Shaping a Minibinder Against Chloramphenicol Acetyltransferase

The surface this binder covers lies near the N-terminus of a chloramphenicol acetyltransferase from an unclassified Sphingomonas. It combines a helix with neighbouring loops, and mixes aromatic side chains with charged ones. The binder, 67 residues long, meets it with its first two helices. All structures and binding outcomes here come from computation, not from measurement.

Target sequence: MHSLALRRWLRERYRVDVGLYTYGCFDPWRMPGPLVIGRYCSIAKTVHSAPINHPIAAISTHPVLYERQFGVVDADLHYDSPQVIEDDVWIGHNAVILPGCRRIGRGSIIGAGAVVTRNVPRYAIVAGNPARVLRERFTPEVQAVLERSQWWQMDLAQLRDLVLRDPEFVFDPAGRAHVATAAGLASAA

Starting binder: MPELNDDTREILEFFLEELRQAADDDDFRRQAELMIEAMRDLAGMTREETLEIIRRNVPDSYARVFR

In silico complex, binder last:
Amino acid sequence: MHSLALRRWLRERYRVDVGLYTYGCFDPWRMPGPLVIGRYCSIAKTVHSAPINHPIAAISTHPVLYERQFGVVDADLHYDSPQVIEDDVWIGHNAVILPGCRRIGRGSIIGAGAVVTRNVPRYAIVAGNPARVLRERFTPEVQAVLERSQWWQMDLAQLRDLVLRDPEFVFDPAGRAHVATAAGLASAA
Amino acid sequence: MPELNDDTREILEFFLEELRQAADDDDFRRQAELMIEAMRDLAGMTREETLEIIRRNVPDSYARVFR
């Protein structure tokens, strides 16, 4: 879904800012703001996120102490910075993103049913409750190549051109980097 | 119904697909209310106009939820 008007409306009305080519997150009930999501994310429709916790140090965790609508306090609790899901993140069915997670790194994979309580490094695969890093998708060298390419900034036409020009990079960047390393080449352009 | 430009039609089609894929009647109602709000703000559609579109396109679920 490509609508800039719907994206602007969601940002202004619900403080949810969604990059192009991302899907599965146009539901402020499941994924409320403040939230910034990058481009090319694949988010299952059963994923939930929570941007803020109830404060735990007060005598009660009930919203009467932090939402002015109840007539007890004069100001709402604010989170000034959004939760951030970077580009090209895949979040599996029934994953839950809790407020302790402020950033999910580009290219990471959140396993189905994971309960994410902390930041997720770029290109990490995490799973479980609480979620733990199982492994990374790529070596640091391949990650550096991907980061230099900035491929997630491409539109679909540019991405199609990349697929035609360099399919080995697109579909097997690890294998391509391995061949270059075995031949004594540090990187390929 | 108001005249539909390409962007408005794309937004309507997005919401109709979300409604077709709703997990249950509570999810359907919640998605319909979000659609009503969005179409009011983005296209000036009344609640009745949006509900009629939902009824025509997702009639079985509409009948369970809004009758």
């Amino acid at each position: 879904m490509h609508s800039l008007a719907l994206r602007r409306w969601l940002r202004e009305r619900y403080r949810v800012d969604v990059g192009l080519y991302t899907y599965g997150c146009f539901d402020p009930w499941r994924m409320p703001g403040p939230l910034v999501i990058g481009r090319y994310c694949s988010i299952a429709k059963t994923v939930h996120s929570a941007p803020i916790n109830h404060p735990i140090a007060a005598i009660s965790t009930h919203p009467v102490l932090y939402e002015r609508q109840f007539g007890v306090v004069d100001a709402d609790l604010h989170y000034d910075s959004p939760q951030v899901i970077e580009d090209d993140v895949w979040i599996g069915h029934n994953a839950v993103i809790l407020p302790g997670c402020r950033r999910i790194g580009r290219g990471s994979i959140i396993g189905a049913g994971a309960v994410v309580t902390r930041n997720v490094p770029r290109y990490a695969i995490v799973a479980g409750n609480p979620a733990r890093v199982l492994r990374e998708r790529f070596t640091p060298e391949v990650q550096a190549v991907l980061e230099r390419s900035q491929w997630w900034q491409m539109d679909l036409a540019q991405l199609r051109d990349l697929v035609l020009r360099d399919p080995e990079f697109v579909f097997d960047p690890a294998g391509r980097a391995h061949v270059a390393t075995a031949a004594g080449l540090a990187s390929a352009a | 119904m108001p005249e539909l430009n390409d962007d408005t039609r794309e937004i309507l089609e997005f919401f109709l697909e979300e409604l077709r894929q709703a997990a249950d009647d509570d999810d359907f109602r919640r998605q319909a209310e979000l659609m009503i709000e969005a179409m009011r703000d983005l296209a000036g559609m009344t609640r009745e106009e949006t509900l009629e579109i939902i009824r025509r396109n997702v009639p079985d679920s509409y009948a369970r939820v809004f009758r």

Mutations are always in the binder. Each mutant is built on and compared with the reference, the best design so far, which at first is the starting binder.

What does Q21G/D27Q do? Predicted affinity rises, and this mutant becomes the reference. Binder D27 sits close to the target's own D27, whereas the neutral Q27 hydrogen-bonds to the backbone of target K45. Relief of charge repulsion plausibly outweighs the loss of binder Q21's hydrogen bond to that lysine, though the two mutations are not tested separately.

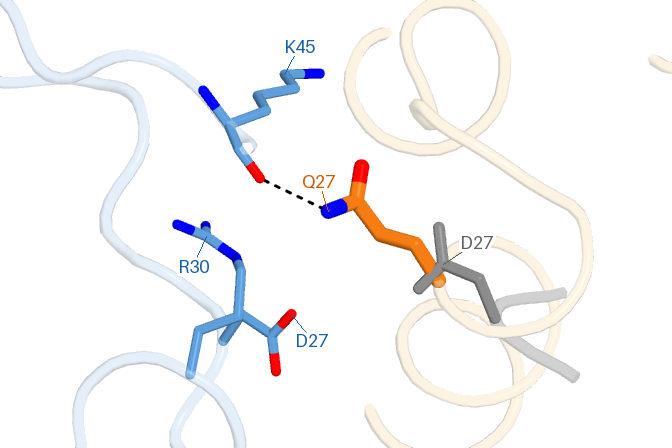
D27Q near target D27, R30 and K45, with the old side chain gray, the new one orange and target residues blue, as in all close-ups. Here and below, any dashes link polar atoms that lie close in one sampled model; the text goes by what most predictions agree on, which may be fewer bonds.

How does I11A/F14S/F15A/Q31M fare? It is predicted to improve binding and is carried forward. The bulky helix 1 residues give up their packing on target L6. In exchange, A11 and S14 hydrogen-bond to target S3 and the M1 backbone respectively, and A15 rests on target F26. M31 makes only glancing contact. Binder E18 gains contacts with target Y23, G24 and F26, suggesting that smaller side chains let the helix settle differently.

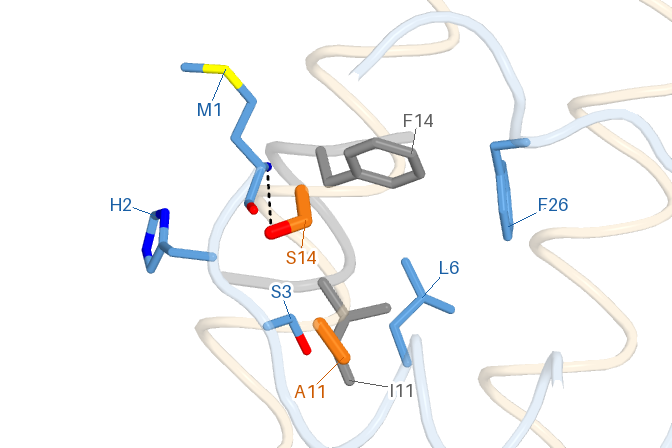
F14S and I11A beside target M1, H2, S3, L6 and F26.

What happens with E10D/R30M? Predicted affinity falls sharply. M30 still packs on target W29 but cannot form arginine's salt bridge with target D27, and the shorter D10 loses contact with target H2. The salt bridge may be worth more than the cost of placing binder R30 near the target's R30.

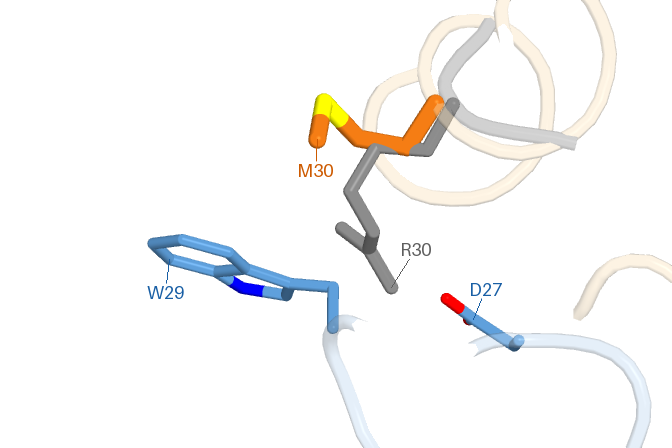
R30M next to target D27 and W29.

What about A11I/G21Q/Q27D/M31A? The mutant is predicted to impair binding severely. Aspartate at 27 again faces target D27 and loses the hydrogen bond to the target K45 backbone. I11 packs on target A5 and L6, but Q21 only brushes the target and A31 has no stable contact. Renewed repulsion is a likely contributor.

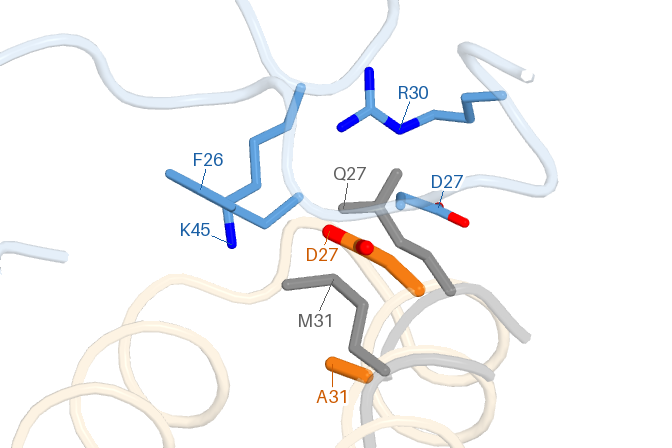
Q27D and M31A near target F26, D27, R30 and K45.

What follows from E17D/E18R/G21D/E37N? Predicted affinity drops steeply, and the binder can no longer be placed reliably. In the reference, E18 forms a salt bridge with target K45, and E37 forms one with target R13. Removing both, and putting a positive charge opposite the lysine, could explain the result.

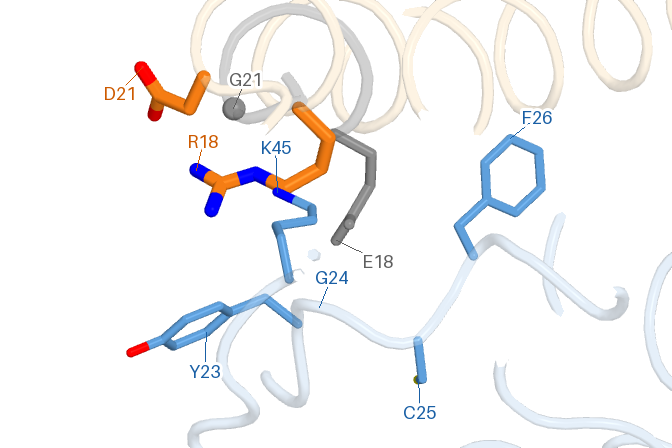
E18R and G21D, laid onto the earlier design's pose, with target Y23, G24, C25, F26 and K45.

Where does E10Q/A15N/E17I/R30H lead? To a large fall in predicted affinity. H30 still touches target W29 and hydrogen-bonds to target D27, but the salt bridge is gone. N15 loses the packing on target F26, I17 loses the hydrogen bond to the target M1 backbone, and Q10 shifts from target H2 to S3. Any of these could share the blame.

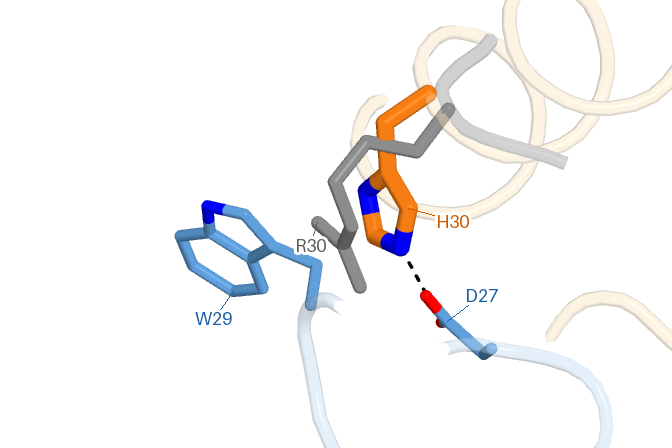
R30H beside target D27 and W29.

How does E10Q/A11I/E37T compare? Predicted binding is much weaker. Glutamate at 37 lies across target W9 and Y14, hydrogen-bonds to the tyrosine and pairs with target R13. Short, neutral threonine keeps only the W9 contact, so length and charge probably both count. I11 also trades a backbone hydrogen bond to target S3 for packing on target A5.

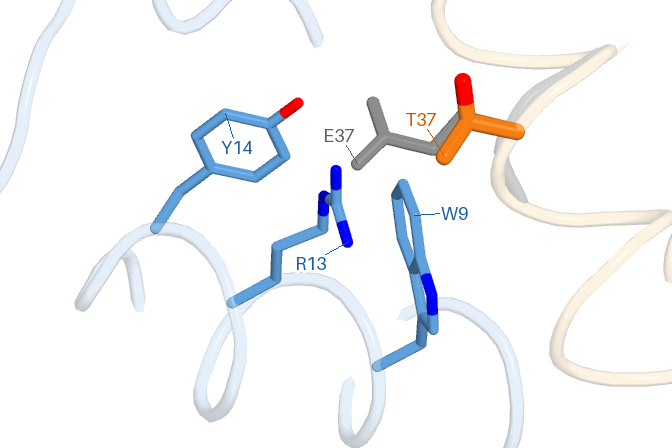
E37T with target W9, R13 and Y14.

What is the effect of A11Q/Q27E/A38W/D41E? Predicted affinity falls a long way, with no dependable pose to inspect. Binder A38 and D41 lie against target W9 in the reference, so tryptophan at 38 may not fit. E27 also returns a negative charge to the position near target D27. Both explanations are inferences.

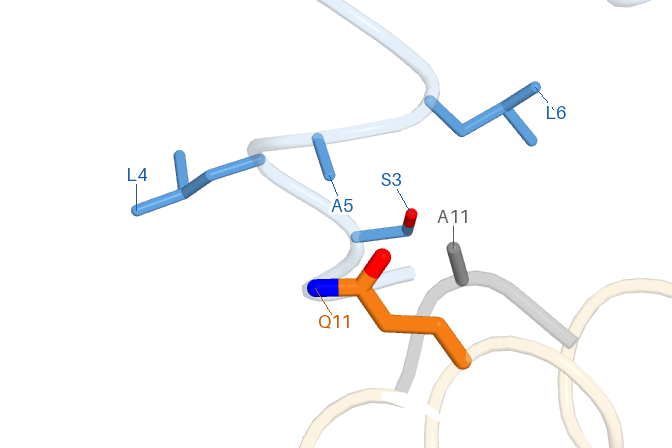
A11Q near target S3, L4, A5 and L6.

What does D7E/G21M/L34V bring? It is predicted to impair binding, despite new contacts. E7 packs on target A5 and forms a salt bridge with target R8, while M21 packs on target Y23 and K45. But leucine at 34 spans target W9, Y14, F26 and P28, and valine reaches only W9 and P28. Underfilling this hydrophobic patch may cancel the gains.

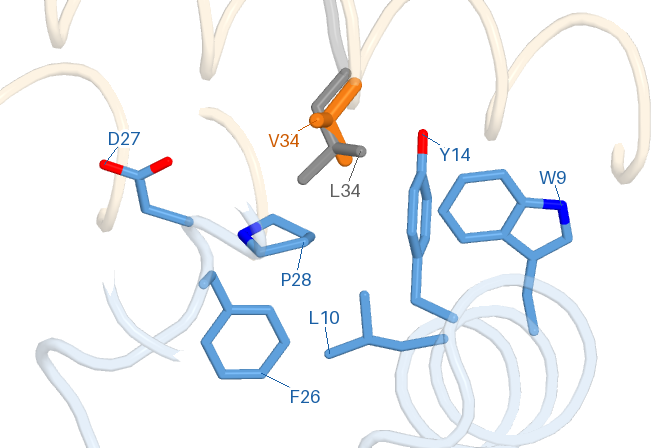
L34V among target W9, L10, Y14, F26, D27 and P28.

And E18M/D41E? Predicted affinity falls. E41 keeps aspartate's hydrogen bond and packing with target W9, which points toward position 18. Methionine there packs on target L6 and F26, but loses target Y23, the hydrogen bond to the G24 backbone and the K45 salt bridge. Hydrophobic contact seems a poor substitute for the carboxylate.

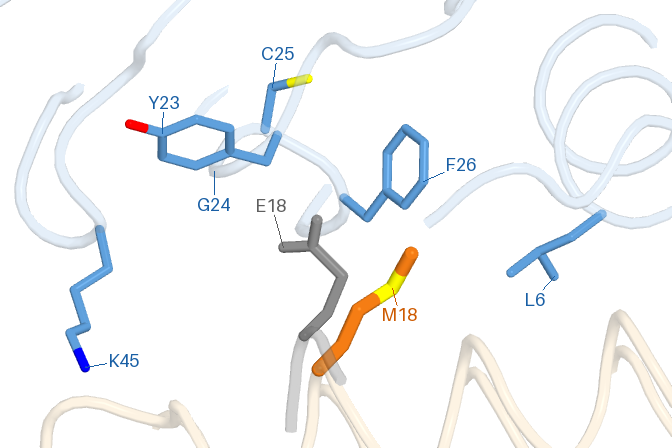
E18M with target L6, Y23, G24, C25, F26 and K45.

How does T8N/L12R/A15F/D41E behave? A large loss of affinity is predicted. N8 grazes target A5, R12 makes no lasting contact, and E41 again holds target W9. F15 packs on target L6 instead of F26, while binder E18 loses target Y23. Bulk at 15 may displace helix 1, but the contacts do not clearly account for so large a drop.

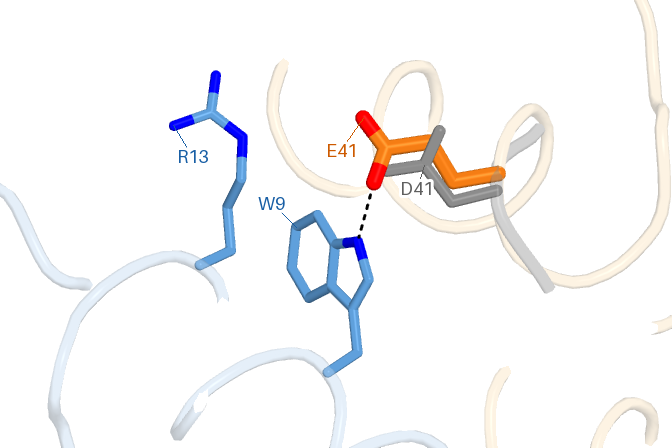
D41E near target W9 and R13.

What comes of S14F/G21Q/R56E? The set is predicted to impair binding. F14 replaces serine's hydrogen bond to the target M1 backbone with broad packing on target M1, H2, S3, L6 and F26. Q21 scarcely reaches the target, and position 56 stays off the interface. Binder E18 loses target Y23 and G24, so the ring may gain its contacts at a neighbour's expense.

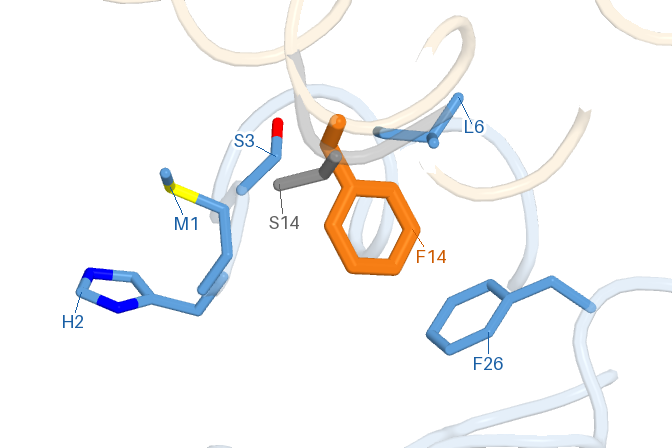
S14F beside target M1, H2, S3, L6 and F26.

What happens under E17D/A23V/E37L? Predicted affinity falls heavily, and none of the new residues holds a stable contact. D17 loses the hydrogen bond to the target M1 backbone. Leucine at 37 cannot pair with target R13 or hydrogen-bond to Y14, and even the packing on target W9 disappears, suggesting that the glutamate helps position helix 2.

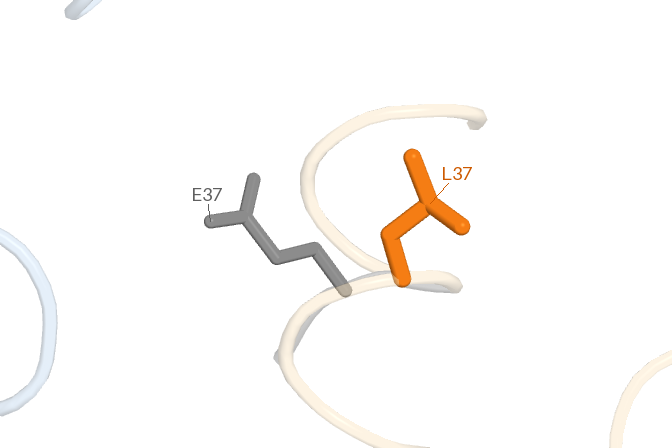
E37L, with the old binder laid onto the new pose and no target residue close enough to draw.

How does E17L/E18R turn out? Predicted affinity declines. L17 packs on target M1 instead of hydrogen-bonding to it. R18 takes up that backbone hydrogen bond and still touches target F26, but loses target Y23, G24 and K45 and comes close to target R7. A positive charge appears ill suited to this basic neighbourhood.

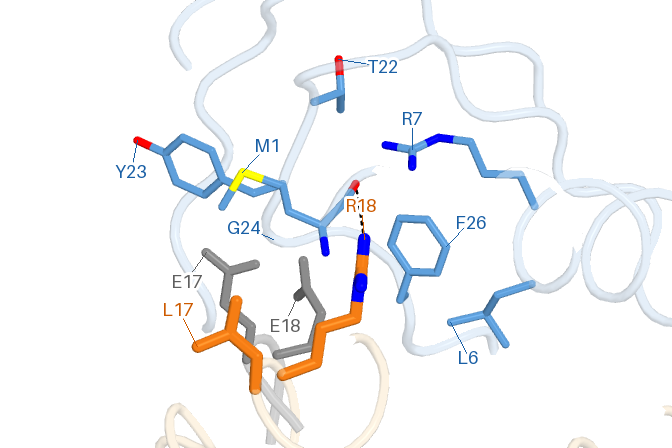
E18R and E17L near target M1, L6, R7, T22, Y23, G24 and F26.

What does D7E/T8Q/D26E change? Predicted affinity rises, making this the new reference. Aspartate at 7 only skims the target, whereas the longer glutamate packs on target A5 and forms a salt bridge with target R8, this time with binder L34 intact. Q8 and E26 make no persistent contact, so E7 is the likeliest cause, although it is never tested alone.

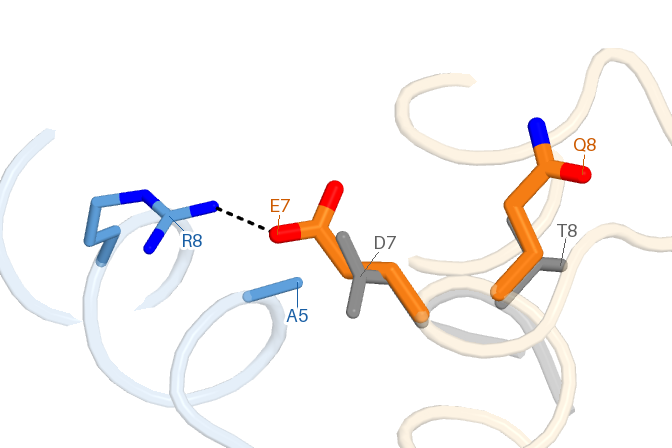
D7E and T8Q near target A5 and R8.

This mutant is the best design overall, with a confidently modelled interface and much higher predicted affinity than the start. It carries Q21G/D27Q, I11A/F14S/F15A/Q31M and D7E/T8Q/D26E.

Final binder: MPELNDEQREALESALEELRGAADDEQFRRMAELMIEAMRDLAGMTREETLEIIRRNVPDSYARVFR

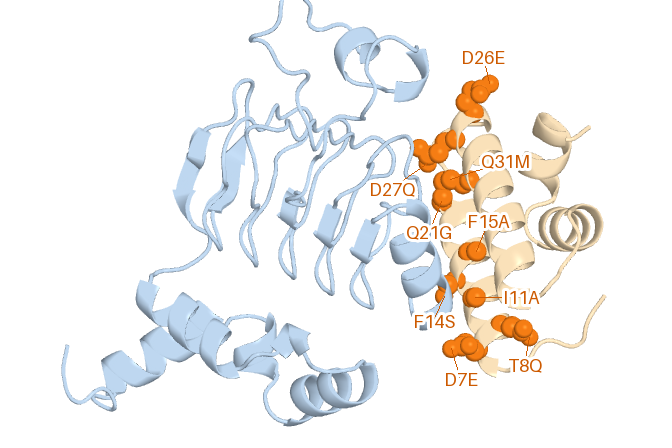
The whole final complex, with the target pale blue, the binder pale orange and side chains that differ from the start as orange spheres.

What, then, does this target want? The predictions favor glutamates at binder positions 7, 18 and 37, facing target R8, K45 and R13. Those at 18 and 37 also pack against aromatic rings and accept hydrogen bonds, while binder E17 holds the target M1 backbone. Near target D27, they favor arginine at 30 and neutral glutamine at 27. Around target W9, they favor leucine at 34, a small alanine at 38, and retaining binder D41 and L42.

The predictions also favor small side chains at binder positions 11, 14 and 15. They argue against bulk there, a negative charge at 27, a shorter side chain at 34, and giving up the charges at 18, 30 or 37. Because every mutant combines mutations, these preferences are inferred from patterns, and none is established by a single substitution.